# Tuning an antibody Fv against ferredoxin

The target is ferredoxin: MGDRWHVEVDRSVCIGSAQCVHHAPDGFRLDTGRQSHPADPETDANESILAAAESCPVEAIVITLLGSGEPVFPPEE

The starting Fv: VH: DVQLQESGPSLVKPSQTLSLTCSVTGDSIRRRGWSWIRKFPGNRLEYMGYVRRYGGNTYNPSLKSRISITRDTSKNQYYLDLNSVTTEDTATYYCANTHRGYWGQGTLVTVSA VL: DIVLTQSPATLSVTPGNSVSLSCRASQSIYESLHWYQQKSHESPRLLIKAADILESGIPSRFSGSGSGTDFTLSINSVETEDFGMYFCQQFVKHLMTFGGGTKLEIK

Numbering runs sequentially along each chain and follows no antibody scheme. Antibody residues are marked heavy or light, and unmarked residues belong to the target.

The site is mostly loops, S12 to S17 and C56 to A60, with helical Q19 and H22 alongside. At the start, heavy H99 and light F91 cover a hydrophobic patch formed by I15, P57 and V58. CDR-H2 meets E59, F73 and P74, while the light chain reaches Q19, H22 and R34. All structures here are computed rather than measured, as is every verdict on whether a mutation strengthens, weakens or preserves binding. Each design is compared with its parent, the best design up to that point.

## 1. Heavy Y54F, light I53L

Heavy Y54, in CDR-H2, rests against F73 and P74, while light I53, in CDR-L2, only grazes I15, G33 and R34. The Fv bearing both mutations is predicted to hold the target better than the starting design, and becomes the parent.

Heavy F54 keeps its partners and adds packing and a backbone hydrogen bond to E59. Light L53 settles against R34, and heavy R53 picks up V13. Losing the hydroxyl may let the ring seat better, though either mutation could be responsible.

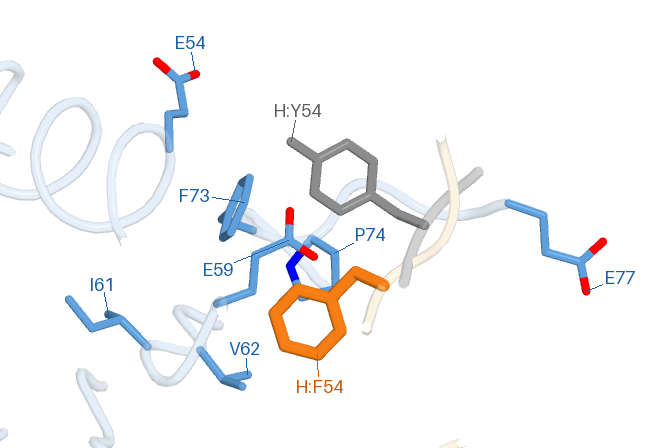
Heavy Y54F near E59, F73 and P74, with the old side chain gray, the new one orange and target residues blue. These views use one predicted model apiece and draw its polar contacts as dashes; only those that persist from model to model count as bonds in the text.

## 2. Heavy R100H

Heavy R100, in CDR-H3, hydrogen-bonds to the backbone of S12. Histidine seems neutral for predicted binding, so the parent stays. Heavy H100 bonds to the V13 backbone instead and lies against V13 and I15, apparently trading one polar hold on this loop for another.

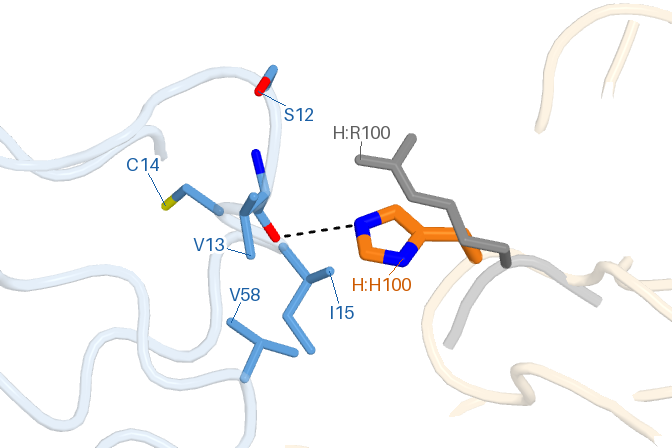
Heavy R100H beside S12, V13 and I15.

## 3. Light E31L

Light E31, in CDR-L1, just brushes A18 and R34. Leucine here yields a binder computed to be about equivalent to the parent, and is not kept.

The new side chain remains peripheral. Light Y30 gains A18 and light L53 gains G16, but light F91 loses I15 and light V92 loses its backbone bond to Q19. These shifts may cancel.

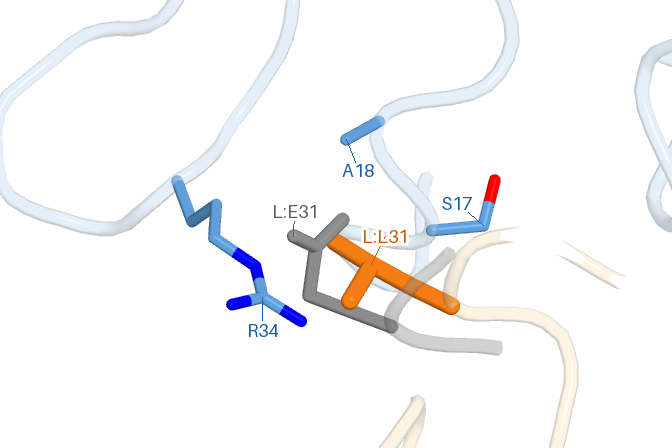
Light E31L with S17, A18 and R34.

## 4. Heavy R52K, light A50V

Heavy R52 lies against E59, and light A50 hydrogen-bonds through its backbone to R34. The computed call is no real difference, and neither mutation is carried forward here.

Heavy K52 preserves both the charge and the E59 contact. Light V50 keeps the R34 bond and adds packing against G16 and S17, without evident net benefit in this pairing.

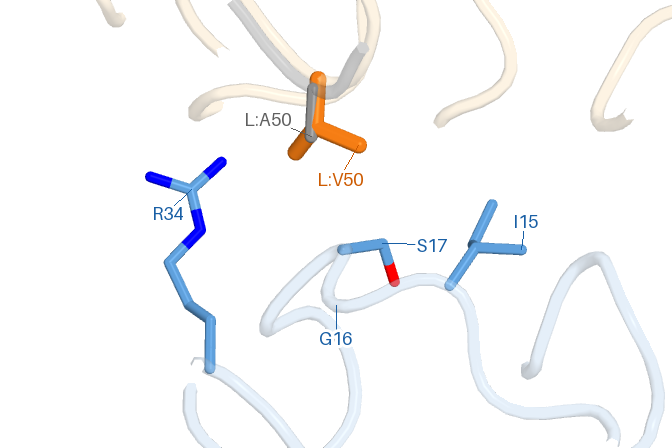
Light A50V next to G16, S17 and R34.

## 5. Light K93S

Light K93 sits in CDR-L3 with no persistent target contact. The serine variant shows essentially no change in predicted affinity, and the parent stands. Serine makes no stable contact either, which probably explains the indifference, although heavy R53 loses its packing against V13.

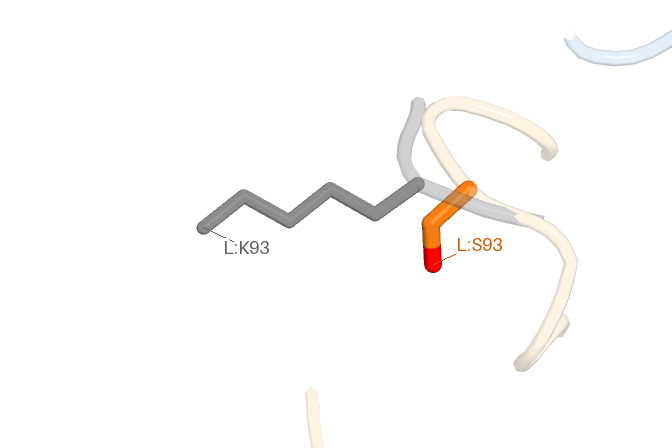
Light K93S, with no target residue near enough to draw.

## 6. Heavy R32L/G56K, light Y30L/V92Y

Heavy R32 skims S12, and heavy G56 has no lasting contact. Light Y30 lies against H22 and hydrogen-bonds to it, while light V92 bonds to Q19 through its backbone. Together the mutations give a predicted affinity gain, and all pass into the new parent.

Light L30 gives up the hydrogen bond but covers Q19 as well as H22, and light Y92 lays its side chain against Q19. Heavy L32 only grazes V13, and heavy K56 stays unengaged. Elsewhere, heavy F54 reaches V62 and light K93 reaches S55. Better packing around Q19 is a plausible cause, but no single mutation can take the credit.

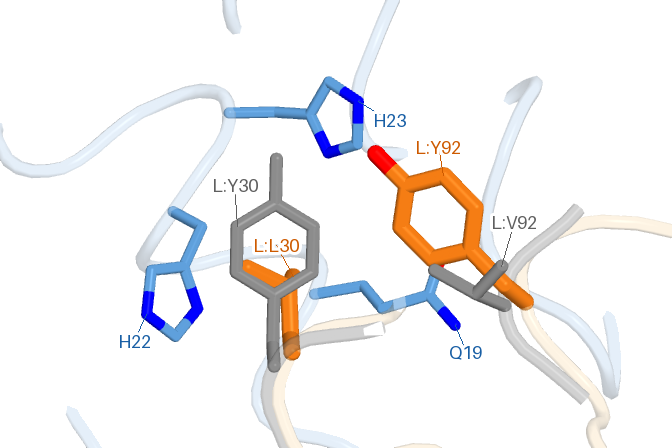
Light Y30L/V92Y alongside Q19, H22 and H23.

## 7. Light A50V

Light A50, still bonded through its backbone to R34, now changes alone. The Fv bearing valine is predicted to bind better than the parent and replaces it.

The contacts do not readily explain this, since light V50 only brushes I15, G16, S17 and R34. Light Y92 gains a backbone bond to Q19, while light F91 loses S17 and light K93 loses S55. The contrast with design 4 may reflect the changed background or the absence of heavy R52K.

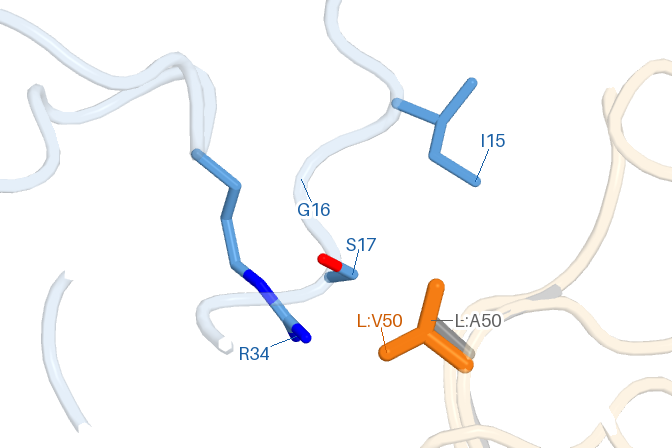
Light A50V among I15, G16, S17 and R34.

## 8. Heavy F54Y/R100Q

Heavy F54 is nestled against E59, V62, F73 and P74, and heavy R100 bonds to the backbone at S12 and V13. This pair seems to hurt predicted binding badly and is dropped.

Heavy Y54 keeps E59 and P74 but loses V62 and F73, and heavy Q100 bonds only to V13. Heavy Y50 also loses its bond to the P57 backbone. The hydroxyl may fit poorly on this nonpolar surface, though the effects of the two mutations cannot be separated.

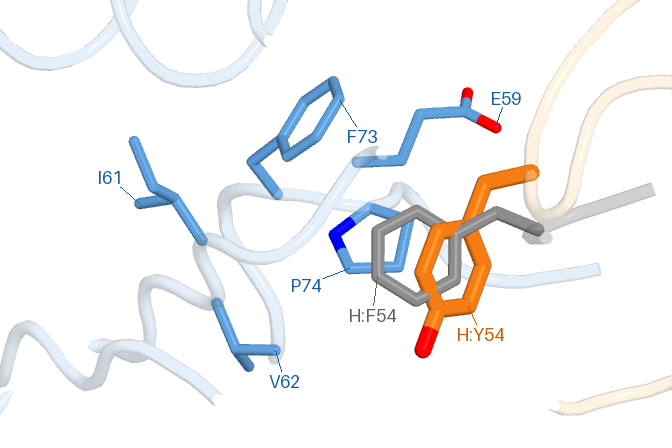
Heavy F54Y with E59, V62, F73 and P74.

## 9. Heavy R53K, light S32D

Heavy R53 forms a salt bridge with D10, lies across V13 and E59, and bonds to the E59 backbone. Light S32 hydrogen-bonds to Q19. The mutations yield a binder predicted to be looser than the parent, and are discarded.

Heavy K53 retains only a backbone bond to E59, whereas light D32 keeps Q19 and adds S17. Lysine probably cannot match the reach and bonding geometry of arginine, although adding a carboxylate near an acidic target may also cost something.

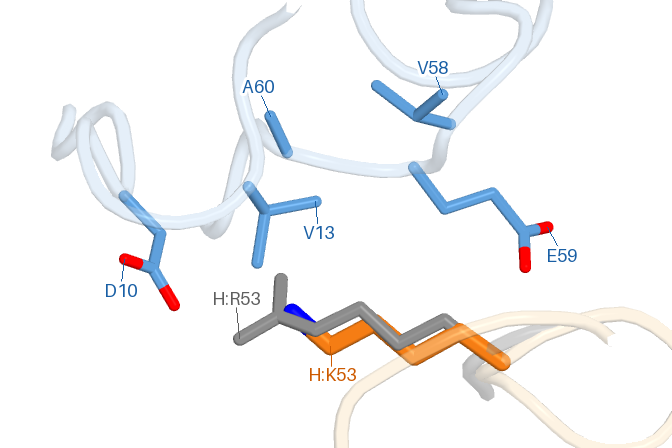
Heavy R53K near D10, V13 and E59.

## 10. Heavy L32R/F54Y

Both mutations restore starting residues. Heavy L32 hardly meets V13, while heavy F54 contacts E59, V62, F73 and P74. The variant shows a large loss in predicted affinity, so the parent is retained.

Heavy R32 merely skims S12. As in design 8, heavy Y54 loses V62 and F73, and heavy Y50 loses its bond to P57. The same pattern with a different companion mutation points toward the tyrosine hydroxyl.

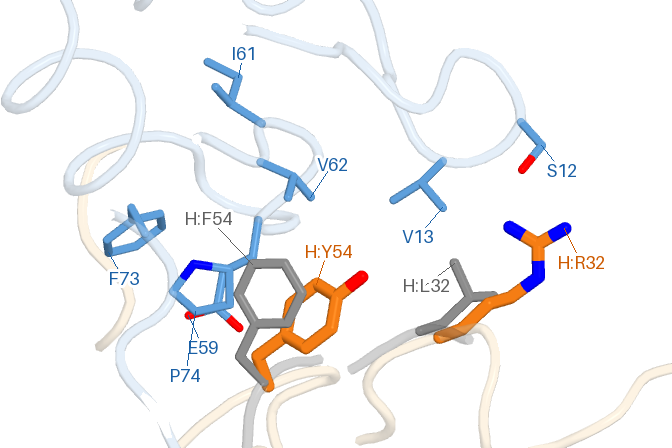
Heavy L32R/F54Y with S12, V13, E59, V62, F73 and P74.

## 11. Heavy R53E, light Y92T

Heavy R53 engages D10, V13 and E59, and light Y92 holds Q19 by packing and a backbone bond. Predicted affinity falls steeply, and neither mutation is kept.

The variant cannot be placed reliably on the target, so its contacts are unknown. Glutamate near D10 and E59 would be expected to repel them, and threonine offers Q19 less surface than tyrosine.

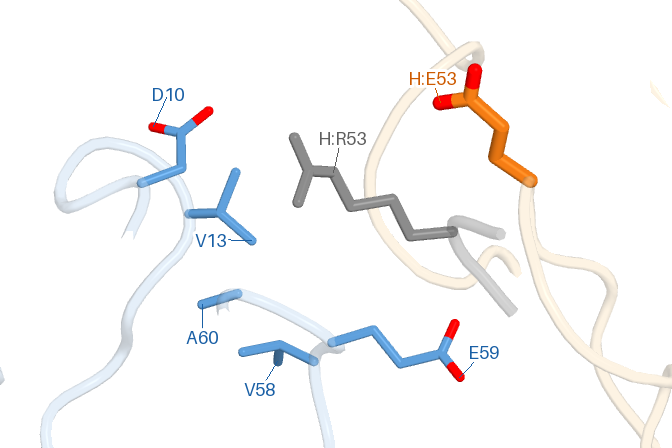
Heavy R53E laid onto the parent's pose, near D10, V13 and E59.

## 12. Heavy R100L

Heavy R100 hydrogen-bonds to the S12 and V13 backbone. The Fv bearing leucine is predicted to hold the target less well than the parent, and is set aside.

Heavy L100 makes only glancing contact with I15. Since histidine was tolerated in design 2, the position seems to need a side chain that can bond to the loop backbone, though not necessarily arginine.

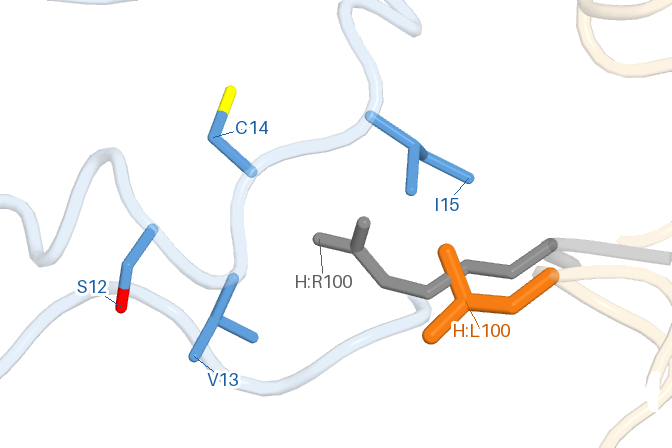
Heavy R100L beside S12, V13, C14 and I15.

## 13. Heavy F54L, light Y92L

Heavy F54 sits against E59, V62, F73 and P74, and light Y92 against Q19. Replacing both rings with leucine appears to weaken predicted binding greatly, and the parent stays.

Both backbone bonds survive, but heavy L54 misses V62 and light L92 no longer packs against Q19. Heavy R53 also exchanges its D10 salt bridge for a bond to the V58 backbone. Leucine probably fills these sites less well, though the loss cannot be pinned on one of them.

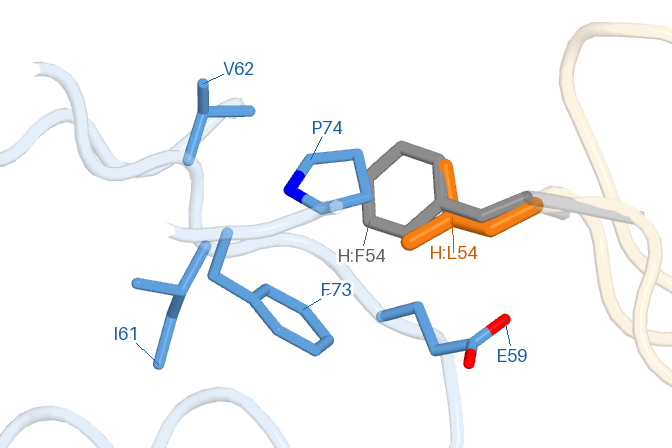
Heavy F54L facing E59, V62, F73 and P74.

## 14. Light F91V

Light F91, in CDR-L3, spans I15 and P57 and bonds through its backbone to Q19. Valine yields a weaker binder in the prediction and is not adopted.

Light V91 keeps only I15, and a new contact between light V50 and S17 does not make up the difference. Valine is probably too short to bridge the hydrophobic patch to P57.

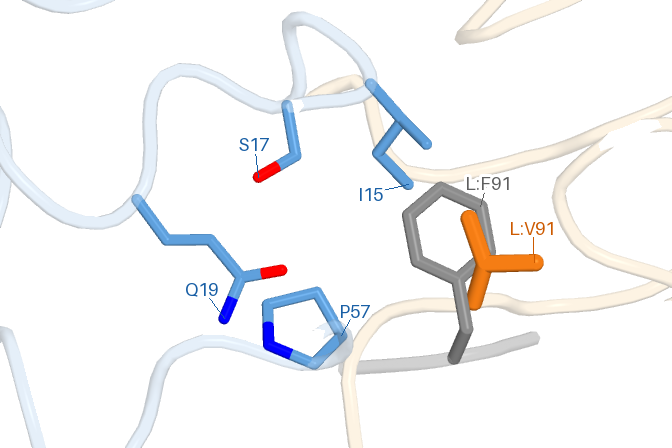
Light F91V with I15, S17, Q19 and P57.

## 15. Heavy F54A

This mutation removes the ring that heavy F54 presents to E59, V62, F73 and P74. The computed call is far worse, so phenylalanine stays.

Heavy A54 preserves the backbone bond to E59 but none of the packing. With nothing else mutated, this is the clearest sign that the side chain itself anchors the interface.

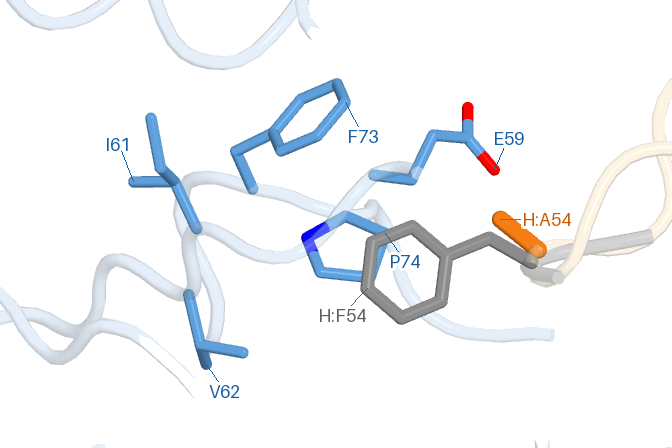
Heavy F54A near E59, V62, F73 and P74.

## 16. Heavy N57L, light F91Y

Heavy N57, in CDR-H2, has no stable target contact, while light F91 covers I15 and P57 and bonds to Q19. The variant shows a gain in predicted affinity, and both mutations are kept.

Light Y91 still spans I15 and P57, consistent with a preference for a ring, but lacks the Q19 bond. Heavy L57 remains unengaged, and light D52 loses its salt bridge to R34. These contacts do not explain the gain or show which mutation supplies it.

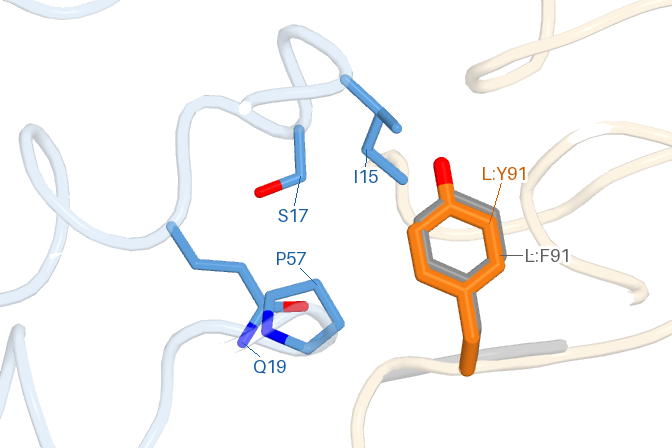
Light F91Y beside I15, S17, Q19 and P57.

## The resulting Fv

Design 16 is the best overall, with a confidently modelled interface and far better predicted binding than the start. It carries heavy R32L/Y54F/G56K/N57L and light Y30L/A50V/I53L/F91Y/V92Y.

Its sequence: VH: DVQLQESGPSLVKPSQTLSLTCSVTGDSIRRLGWSWIRKFPGNRLEYMGYVRRFGKLTYNPSLKSRISITRDTSKNQYYLDLNSVTTEDTATYYCANTHRGYWGQGTLVTVSA VL: DIVLTQSPATLSVTPGNSVSLSCRASQSILESLHWYQQKSHESPRLLIKVADLLESGIPSRFSGSGSGTDFTLSINSVETEDFGMYFCQQYYKHLMTFGGGTKLEIK

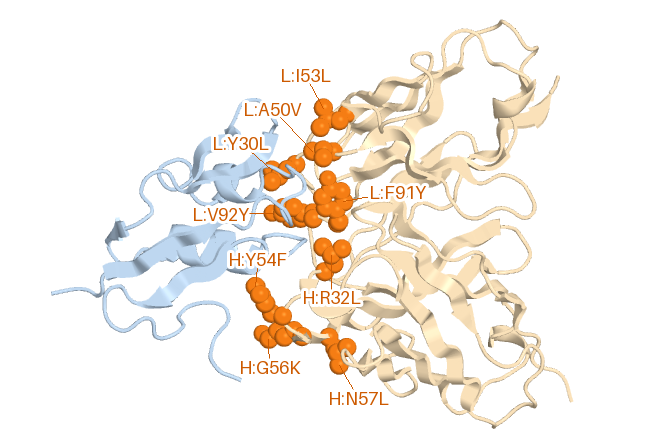
The whole final complex, with ferredoxin pale blue, the Fv pale orange and side chains that differ from the start as orange spheres.

## What this ferredoxin wants from a binder

The predictions favor phenylalanine at heavy 54, against E59, F73 and P74, and arginine at heavy 53, reaching D10 and the E59 backbone. Heavy 100 prefers a side chain that hydrogen-bonds to the backbone around S12 and V13, with arginine and histidine comparable.

They also favor an aromatic ring at light 91 across I15 and P57. Heavy Y50, heavy H99 and light H94 engage the same patch but are untested. Around Q19 and H22, light L30 and light Y92 are favored as part of a combined change. Light V50 helps in at least one background, while the substitutions tried at light 31 and light 93 matter little.

The clearest things to avoid are alanine at heavy 54, leucine at heavy 100 and valine at light 91, each of which lowers predicted binding on its own. Paired mutations also argue against tyrosine or leucine at heavy 54, lysine or glutamate at heavy 53, and replacing the ring at light 92 with leucine or threonine.